Q: The target is a bacterial thioesterase, with this sequence: MELNKTIYETEMQVRPDDIDMFQHVHSAKYIDYVLAARYDQMERCYGNPMQEYIEKGLGWVVNSCTINFKRALKLGDKMLTRTQLESVHNTSVRVNFSIINKATQKTCSDGHFDYTLIDLKSGRAQLIPEWVLERYSLT

The starting minibinder is: SLAARGRTIRIRFPALSREDEEFRRFRRFIPRRLAEGGGNPRVPRAAARLFFDFQSRELSRELDAAE

Predicted complex (target, then binder):
Amino acid sequence: MELNKTIYETEMQVRPDDIDMFQHVHSAKYIDYVLAARYDQMERCYGNPMQEYIEKGLGWVVNSCTINFKRALKLGDKMLTRTQLESVHNTSVRVNFSIINKATQKTCSDGHFDYTLIDLKSGRAQLIPEWVLERYSLT
Amino acid sequence: SLAARGRTIRIRFPALSREDEEFRRFRRFIPRRLAEGGGNPRVPRAAARLFFDFQSRELSRELDAAE
Repeated sequence: MELNKTIYETEMQVRPDDIDMFQHVHSAKYIDYVLAARYDQMERCYGNPMQEYIEKGLGWVVNSCTINFKRALKLGDKMLTRTQLESVHNTSVRVNFSIINKATQKTCSDGHFDYTLIDLKSGRAQLIPEWVLERYSLT
Repeated sequence: SLAARGRTIRIRFPALSREDEEFRRFRRFIPRRLAEGGGNPRVPRAAARLFFDFQSRELSRELDAAE
């Protein structure tokens, strides 16, 4: 199996609710941007929307992340949030991300999120099933 | 709001673990909602959104606490 490591992209804009009194984007919003972008890309780019998992009693849970902050986003900035599947192992996947300021083309933040597939009723980690692996493959 | 240059944050999210009571209660609610939905495709879509919103909120809280 060859993983689909294509970099997918979602355009988003900094909203008034995202900033503090100093007009800087709250650090926590960067998590929201990446999660929202990945949610969009799962459906639009992978054909693998979150509701498909929910229907099967499964859910993806973020168990850890690493976030590097390089340049601030400000009110009115547009960003390009890029993600890439890096690896799949047993019950977990690592997804790389970068957040690019659209106007400057400079990286504002990058890092990765580690997700674990769980059974919703039990909360136990589940081996990634073959139908999911097929969605993450080039072929 | 210190998304300033040169910072790296590494976080593990125990609040979304199997043992978190609020998350456990939320997880069990979803399958029941689906069973009551009678195959309506809007029900799984709404449930997926609720799951996303819950998780996003909890991750944001954990990051704020880590700072």

A: All structures and effects here are predicted, and none rests on binding measurements.

Q: The first design makes the binder replacements T8S and F23I. Strand residue T8 hydrogen-bonds to target N68, and F23, in the first helix, rests on target V61 and I118. How is the thermodynamic favourability of binding affected?

A: It is predicted to go down, so the starting design remains the parent. S8 keeps the hydrogen bond, but I23 makes no lasting contact, and binder R18 and R27 lose some packing. Isoleucine may be too short to replace the ring.

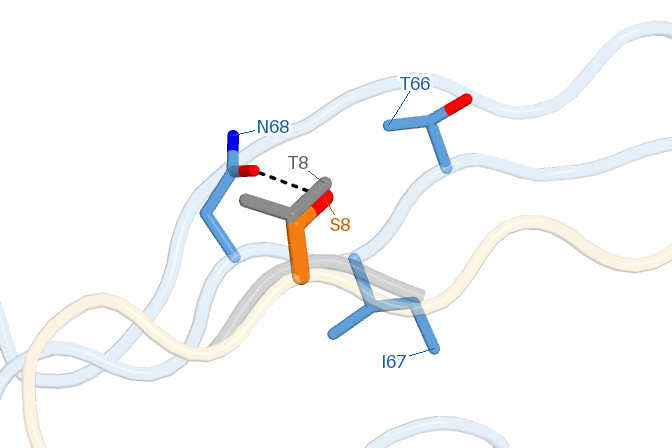
T8S beside target T66, I67 and N68, with the old side chain gray, the new one orange and target residues blue. These views use one predicted model apiece and draw its polar contacts as dashes; the discussion ignores those that don't recur across predictions.

Q: G6 and R7 both form backbone hydrogen bonds with target F69, and R7 also lies against it. Will G6L and R7L let the binder engage the target more strongly?

A: No, much less strongly by prediction, and no reliable pose emerges. Glycine allows backbone shapes that leucine resists, which could disturb the strand pairing, but either replacement may be responsible.

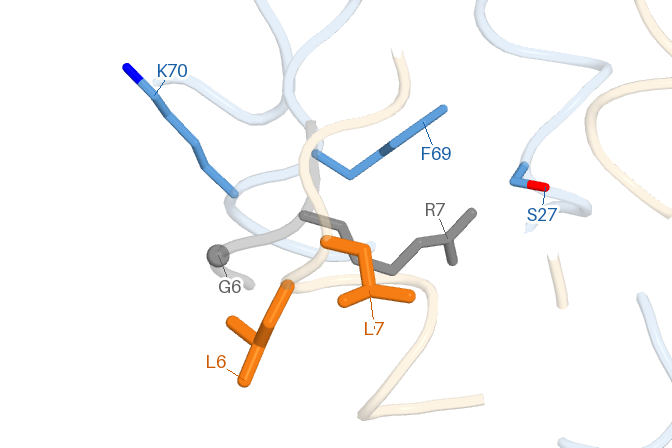
G6L and R7L near target S27, F69 and K70.

Q: Next come A3I and F23L. Loop residue A3 only grazes target S27 and F69, while F23 covers target V61 and I118. Is binding up, down or flat?

A: Down, in the prediction. I3 gains packing against target F69, but L23 loses its hold, as isoleucine did. This patch seems to need the reach of phenylalanine.

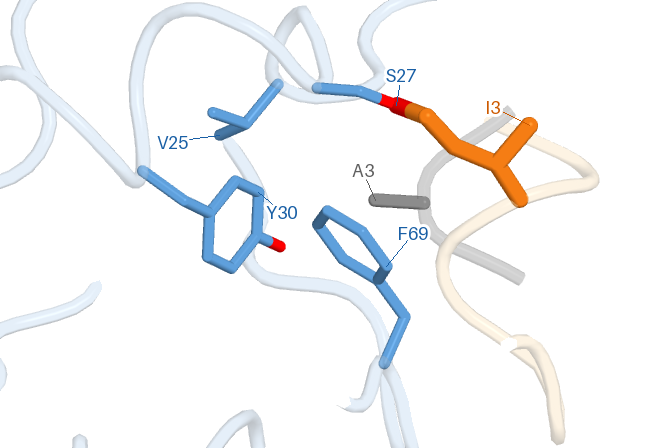
A3I near target V25, S27, Y30 and F69.

Q: R7 pairs with target F69. In the second helix, R45 forms a salt bridge with target E43, and Q55 hydrogen-bonds to the backbone of target W60 and V62. What do R7L, R45S and Q55V do to the favourability of binding?

A: It is predicted to fall sharply, with no dependable pose. Serine lacks the charge for the salt bridge, and valine has no amide to satisfy the target backbone. Either loss could matter, as could R7L.

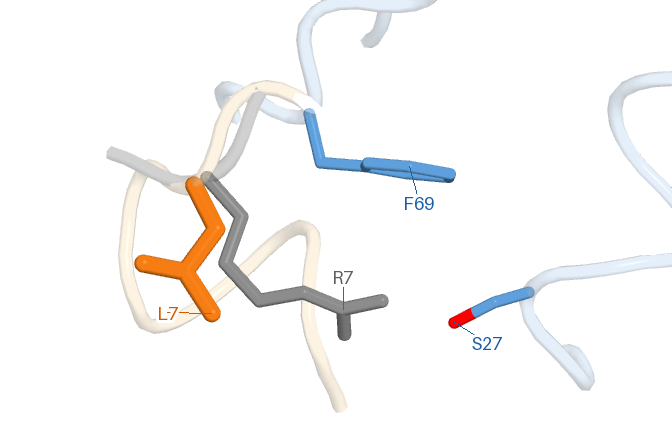
R7L near target S27 and F69.

Q: Loop residue A4 brushes target F69, I11 pairs its backbone with target C65, and L63 sits on target S27, A28 and I31. Will A4S, I11V and L63T strengthen engagement?

A: No, it is predicted to be far weaker, and the binder's placement is uncertain. Small, polar threonine may cover that largely nonpolar patch poorly, though its effect is not isolated.

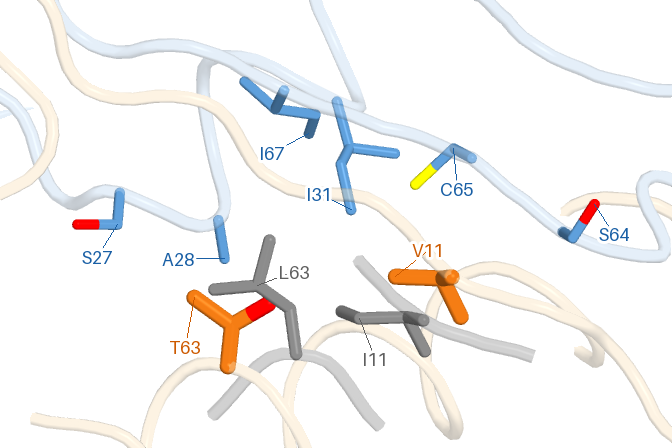
L63T and I11V, overlaid on the parent's pose, near target S27, A28, I31, C65 and I67.

Q: A4 skims target F69, R28 skims target L120 and K121, and A48 nestles against target M50 and Q51. Up, down or flat for A4L, R28M and A48I?

A: Far down, as modelled, without a trustworthy pose. One possibility is that branched isoleucine crowds a spot where alanine lets the second helix approach closely.

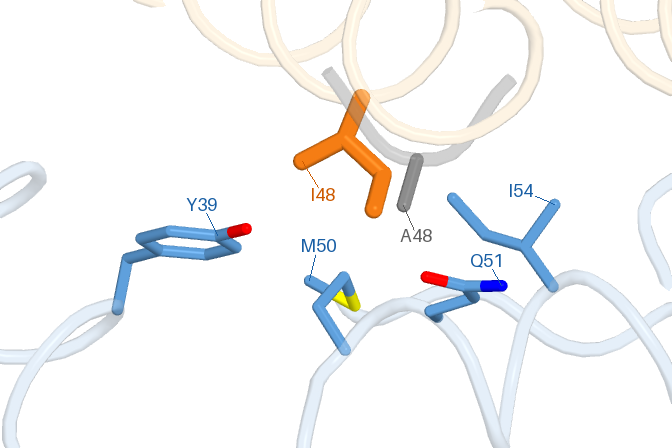
A48I near target Y39, M50, Q51 and I54.

Q: A4 lightly touches target F69, R45 pairs with target E43, and F51 lies against target I54, G59, W60 and L120. How do A4K, R45D and F51D affect the favourability of binding?

A: It is computed to drop steeply, again with no settled pose. D51 would put a charge on a hydrophobic surface, and D45 would face a like charge. Both are plausible causes.

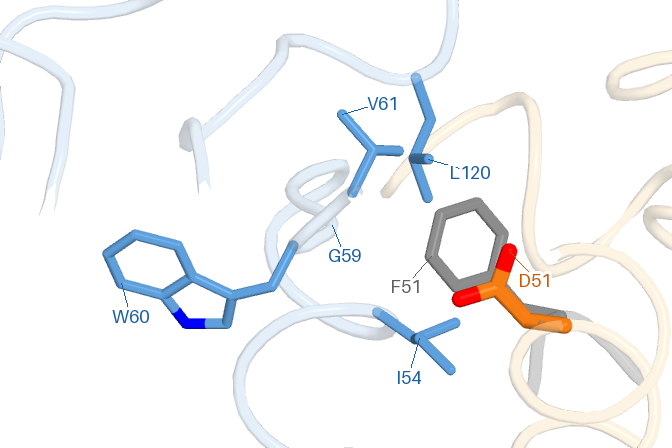
F51D near target I54, G59, W60, V61 and L120.

Q: A4 is at the fringe of target F69, and R12 at the fringe of target N63 and S64. Will A4P and R12A make the binder engage more strongly?

A: No, about as strongly by prediction, so the parent stays. P4 grazes target F69, K70 and A72, and A12 remains marginal. Neither side chain appears to contribute much.

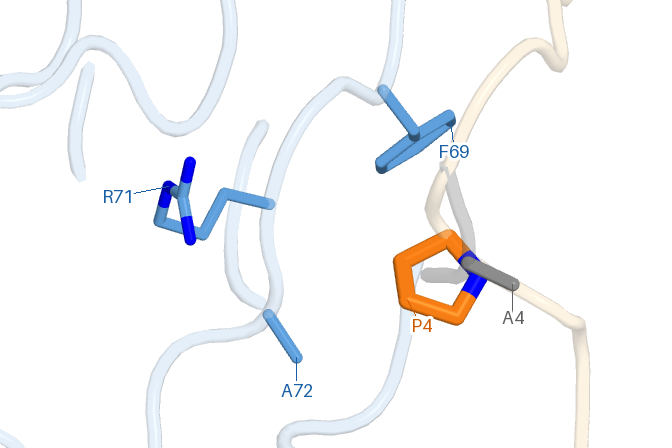
A4P near target F69, R71 and A72.

Q: F23 rests on target V61 and I118, and L59, in the second helix, on target I31, L35 and V62. Up, down or flat for F23V and L59F?

A: Predicted binding is far down. V23 loses contact, like the other aliphatic replacements there. F59 keeps leucine's partners, but binder S56 and S60 lose their hydrogen bonds to target D32, perhaps because the rigid ring shifts the helix.

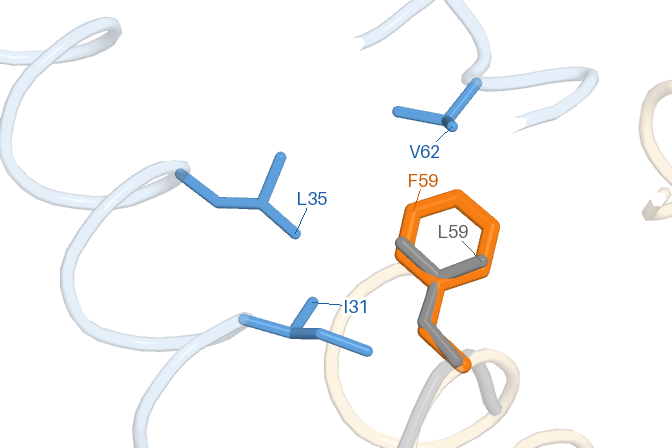
L59F near target I31, L35 and V62.

Q: R7 and T8 hydrogen-bond to target F69 and N68 respectively, and L59 occupies the patch around target I31. What happens to the favourability of binding with R7I, T8E and L59E?

A: It is expected to go down greatly, and the pose is unresolved. Burying glutamate among hydrophobic residues would be costly, although the strand replacements may share the blame.

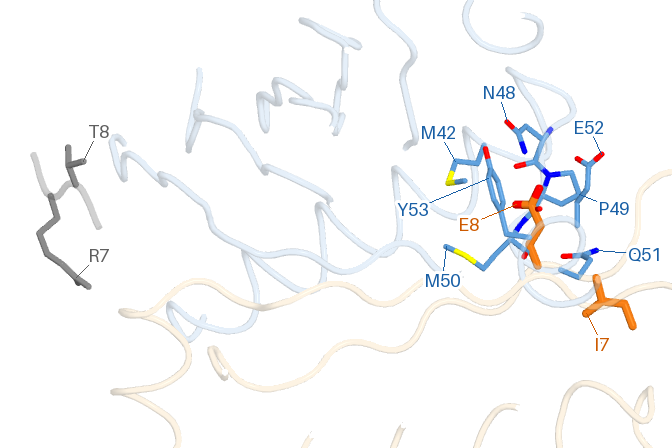
T8E and R7I, overlaid on the parent's pose, with target M42 and N48 through Y53.

Q: S60 hydrogen-bonds to target D32, and L63 contacts target S27, A28 and I31. Will S60R and L63F give stronger engagement?

A: Yes, stronger in the prediction, and this design becomes the parent. R60 forms a salt bridge with target D32 and leans on A28, while F63 extends its packing to target F69. Charge pairing and wider coverage probably outweigh the hydrogen bonds lost by binder S56 and E67.

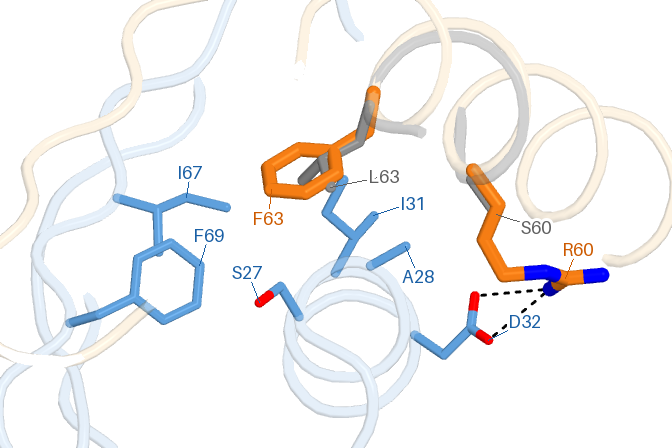
S60R and L63F near target S27, A28, I31, D32 and F69.

Q: T8 bonds to target N68. R27, in the first helix, bonds to the backbone of target L120 and S122 and lies along L120 and G123. Up, down or flat for T8Q and R27Q?

A: Down, by prediction. Q8 keeps its bond and adds contact with target T66, but Q27 holds only target L120, which binder I30 no longer packs against. Arginine's length may be needed to span this loop.

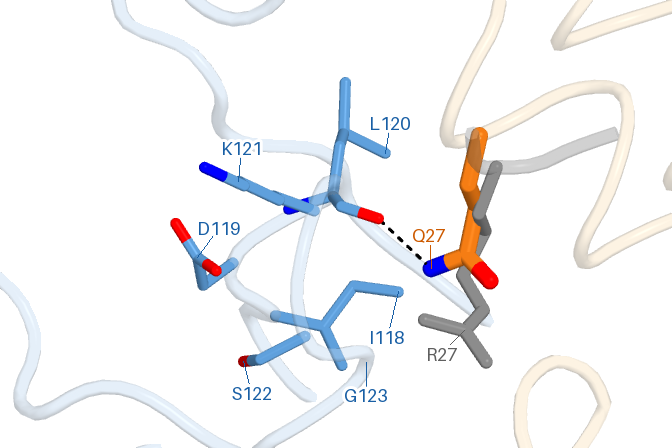
R27Q beside target I118 through G123.

Q: A35 has no lasting target contact, S56 now just brushes target D32 and L35, and L59 touches target I31 and V62. How do A35E, S56A and L59M affect the favourability of binding?

A: It is predicted to go up, giving a new parent. M59 reaches target L35 and F113 as well, A56 stays marginal, and E35 grazes target K121. Flexible methionine may fill the patch better, though the gain belongs to the replacements as a group.

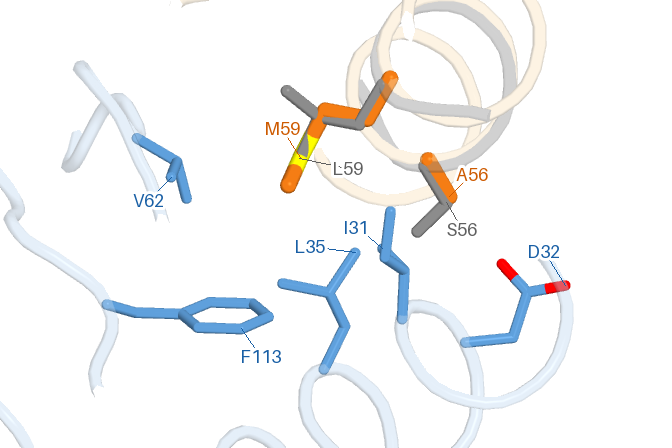
L59M and S56A near target I31, D32, L35, V62 and F113.

Q: P31, in the first helix, touches target L120, and P44, in the second, touches target E55. Will P31V and P44I let the binder engage more strongly?

A: Yes, more strongly as modelled, and both carry forward in the parent. V31 adds target K121 and I44 adds target Q51, while binder R45 trades its salt bridge for packing on Q51. Extra nonpolar contact may help, as may removing prolines from helices.

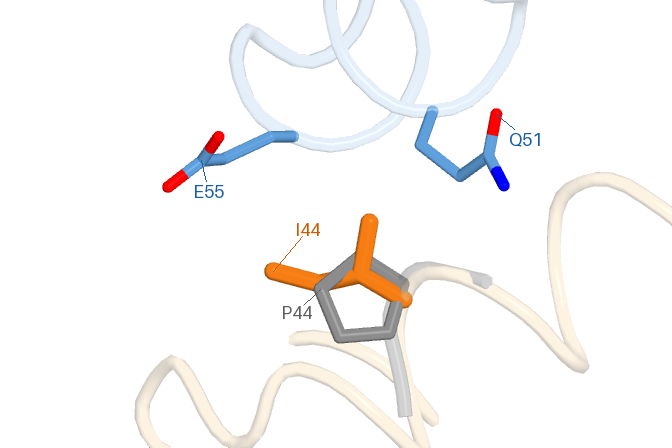
P44I near target Q51 and E55.

Q: R7 and I11 form backbone hydrogen bonds with target F69 and C65. Up, down or flat for R7Q and I11V?

A: Flat, by prediction, so the parent stays. Both bonds survive, presumably because they use main-chain atoms. Binder G6 loses its bond to target F69, while binder A3 gains contact with target R71 and A72.

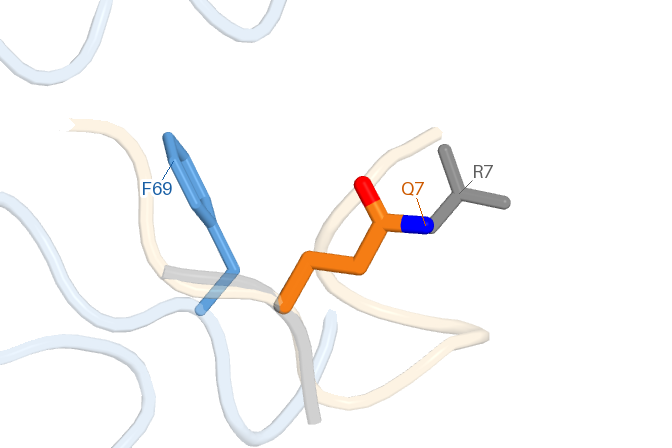
R7Q beside target F69.

Q: Loop residue L2 lies on target S27 and F69, and F63 on target S27, A28, I31 and F69. How is the favourability of binding affected by L2A and F63L?

A: It is essentially unaffected in the prediction, and the parent is unchanged. A2 loses contact, and L63 gives up only target F69. Leucine seems sufficient here, hinting that R60 mattered more in the earlier gain, though it is never tested alone.

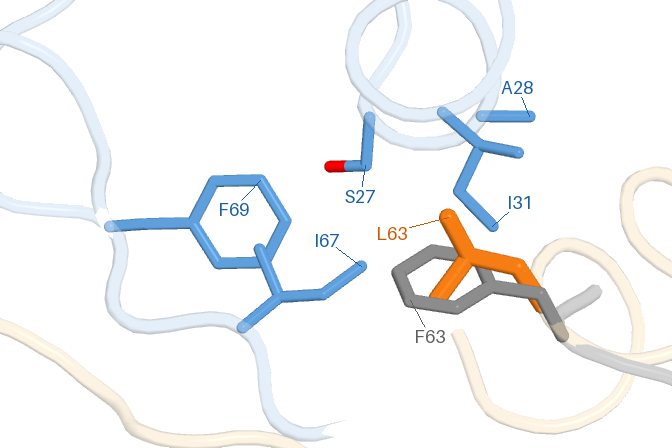
F63L near target S27, A28, I31, I67 and F69.

Q: I11 pairs with target C65, while R25, in the first helix, has no persistent contact. Will I11V and R25A strengthen engagement?

A: No, predicted strength is about the same, and neither is kept. V11 preserves the backbone bond and A25 stays clear of the target. Valine, like isoleucine, generally suits a strand.

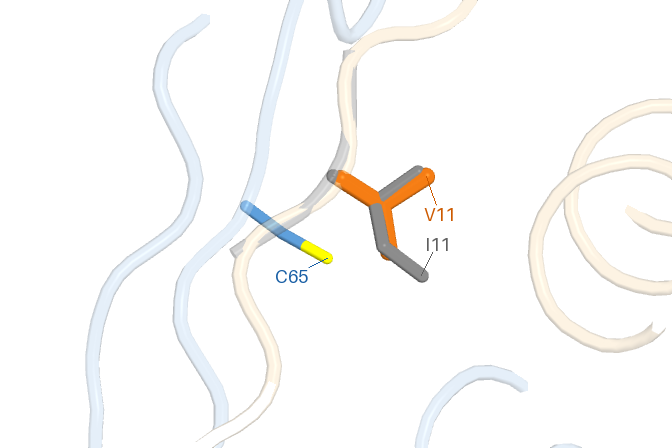
I11V beside target C65.

Q: A4 grazes target F69, and I11 bonds to target C65. Up, down or flat for A4L and I11V?

A: Flat, as computed, leaving the parent in place. V11 keeps its bond, and L4 settles on target S27 and F69 without evident benefit. The earlier losses involving A4L or I11V therefore probably came from their companion replacements.

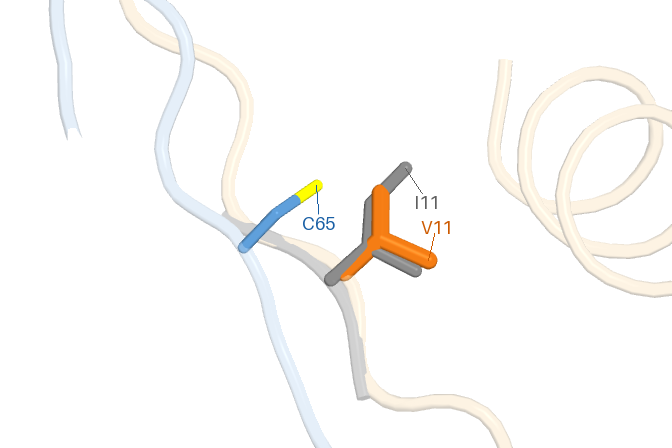
I11V with target C65.

Q: Loop residue R5 sits near the like charge of target R71, I11 pairs with target C65, and F52 lies on target L35, A36 and Y39. How do R5L, I11V and F52M affect the favourability of binding?

A: It is predicted to be about unchanged, so the parent stands. L5 packs against target R71 and A72, V11 keeps its bond, and M52 swaps target A36 for M50. The binder's N-terminus also gains contacts. These changes do not explain the flat result, though gains and losses may cancel.

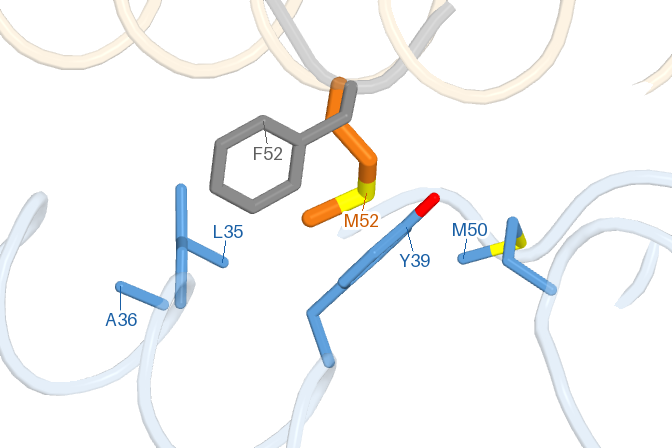
F52M near target L35, A36, Y39 and M50.

Q: Which design is best overall?

A: The one carrying P31V, A35E, P44I, S56A, L59M, S60R and L63F, which is predicted to bind far better than the start, with a well-defined interface: SLAARGRTIRIRFPALSREDEEFRRFRRFIVRRLEEGGGNPRVIRAAARLFFDFQAREMRREFDAAE

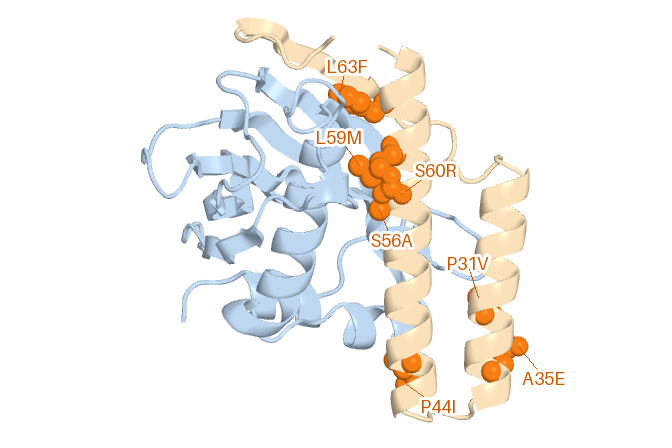
The final complex, with the target pale blue, the binder pale orange and side chains that differ from the start as orange spheres.

Q: What does this target want from a binder?

A: The predictions favor backbone pairing from binder G6 to F13 along target N63 to F69, with some side-chain freedom at 7 and 11. The helices supply hydrophobic cover: phenylalanine at 23 for target V61 and I118, F51 for target I54 and W60, phenylalanine or methionine at 52, methionine at 59, and leucine or phenylalanine at 63. Small A48 and nonpolar V31 and I44 complete that surface. The favored polar anchors are binder R27 and Q55 on the target backbone, and R60 against target D32.

The predictions argue against smaller aliphatic residues at 23, acids at 51 or 59, bulk at 6 or 48, threonine at 63, and shortening R27 or Q55, although each warning comes from combined replacements. Extra contacts from the binder's N-terminal loop bring no clear predicted benefit.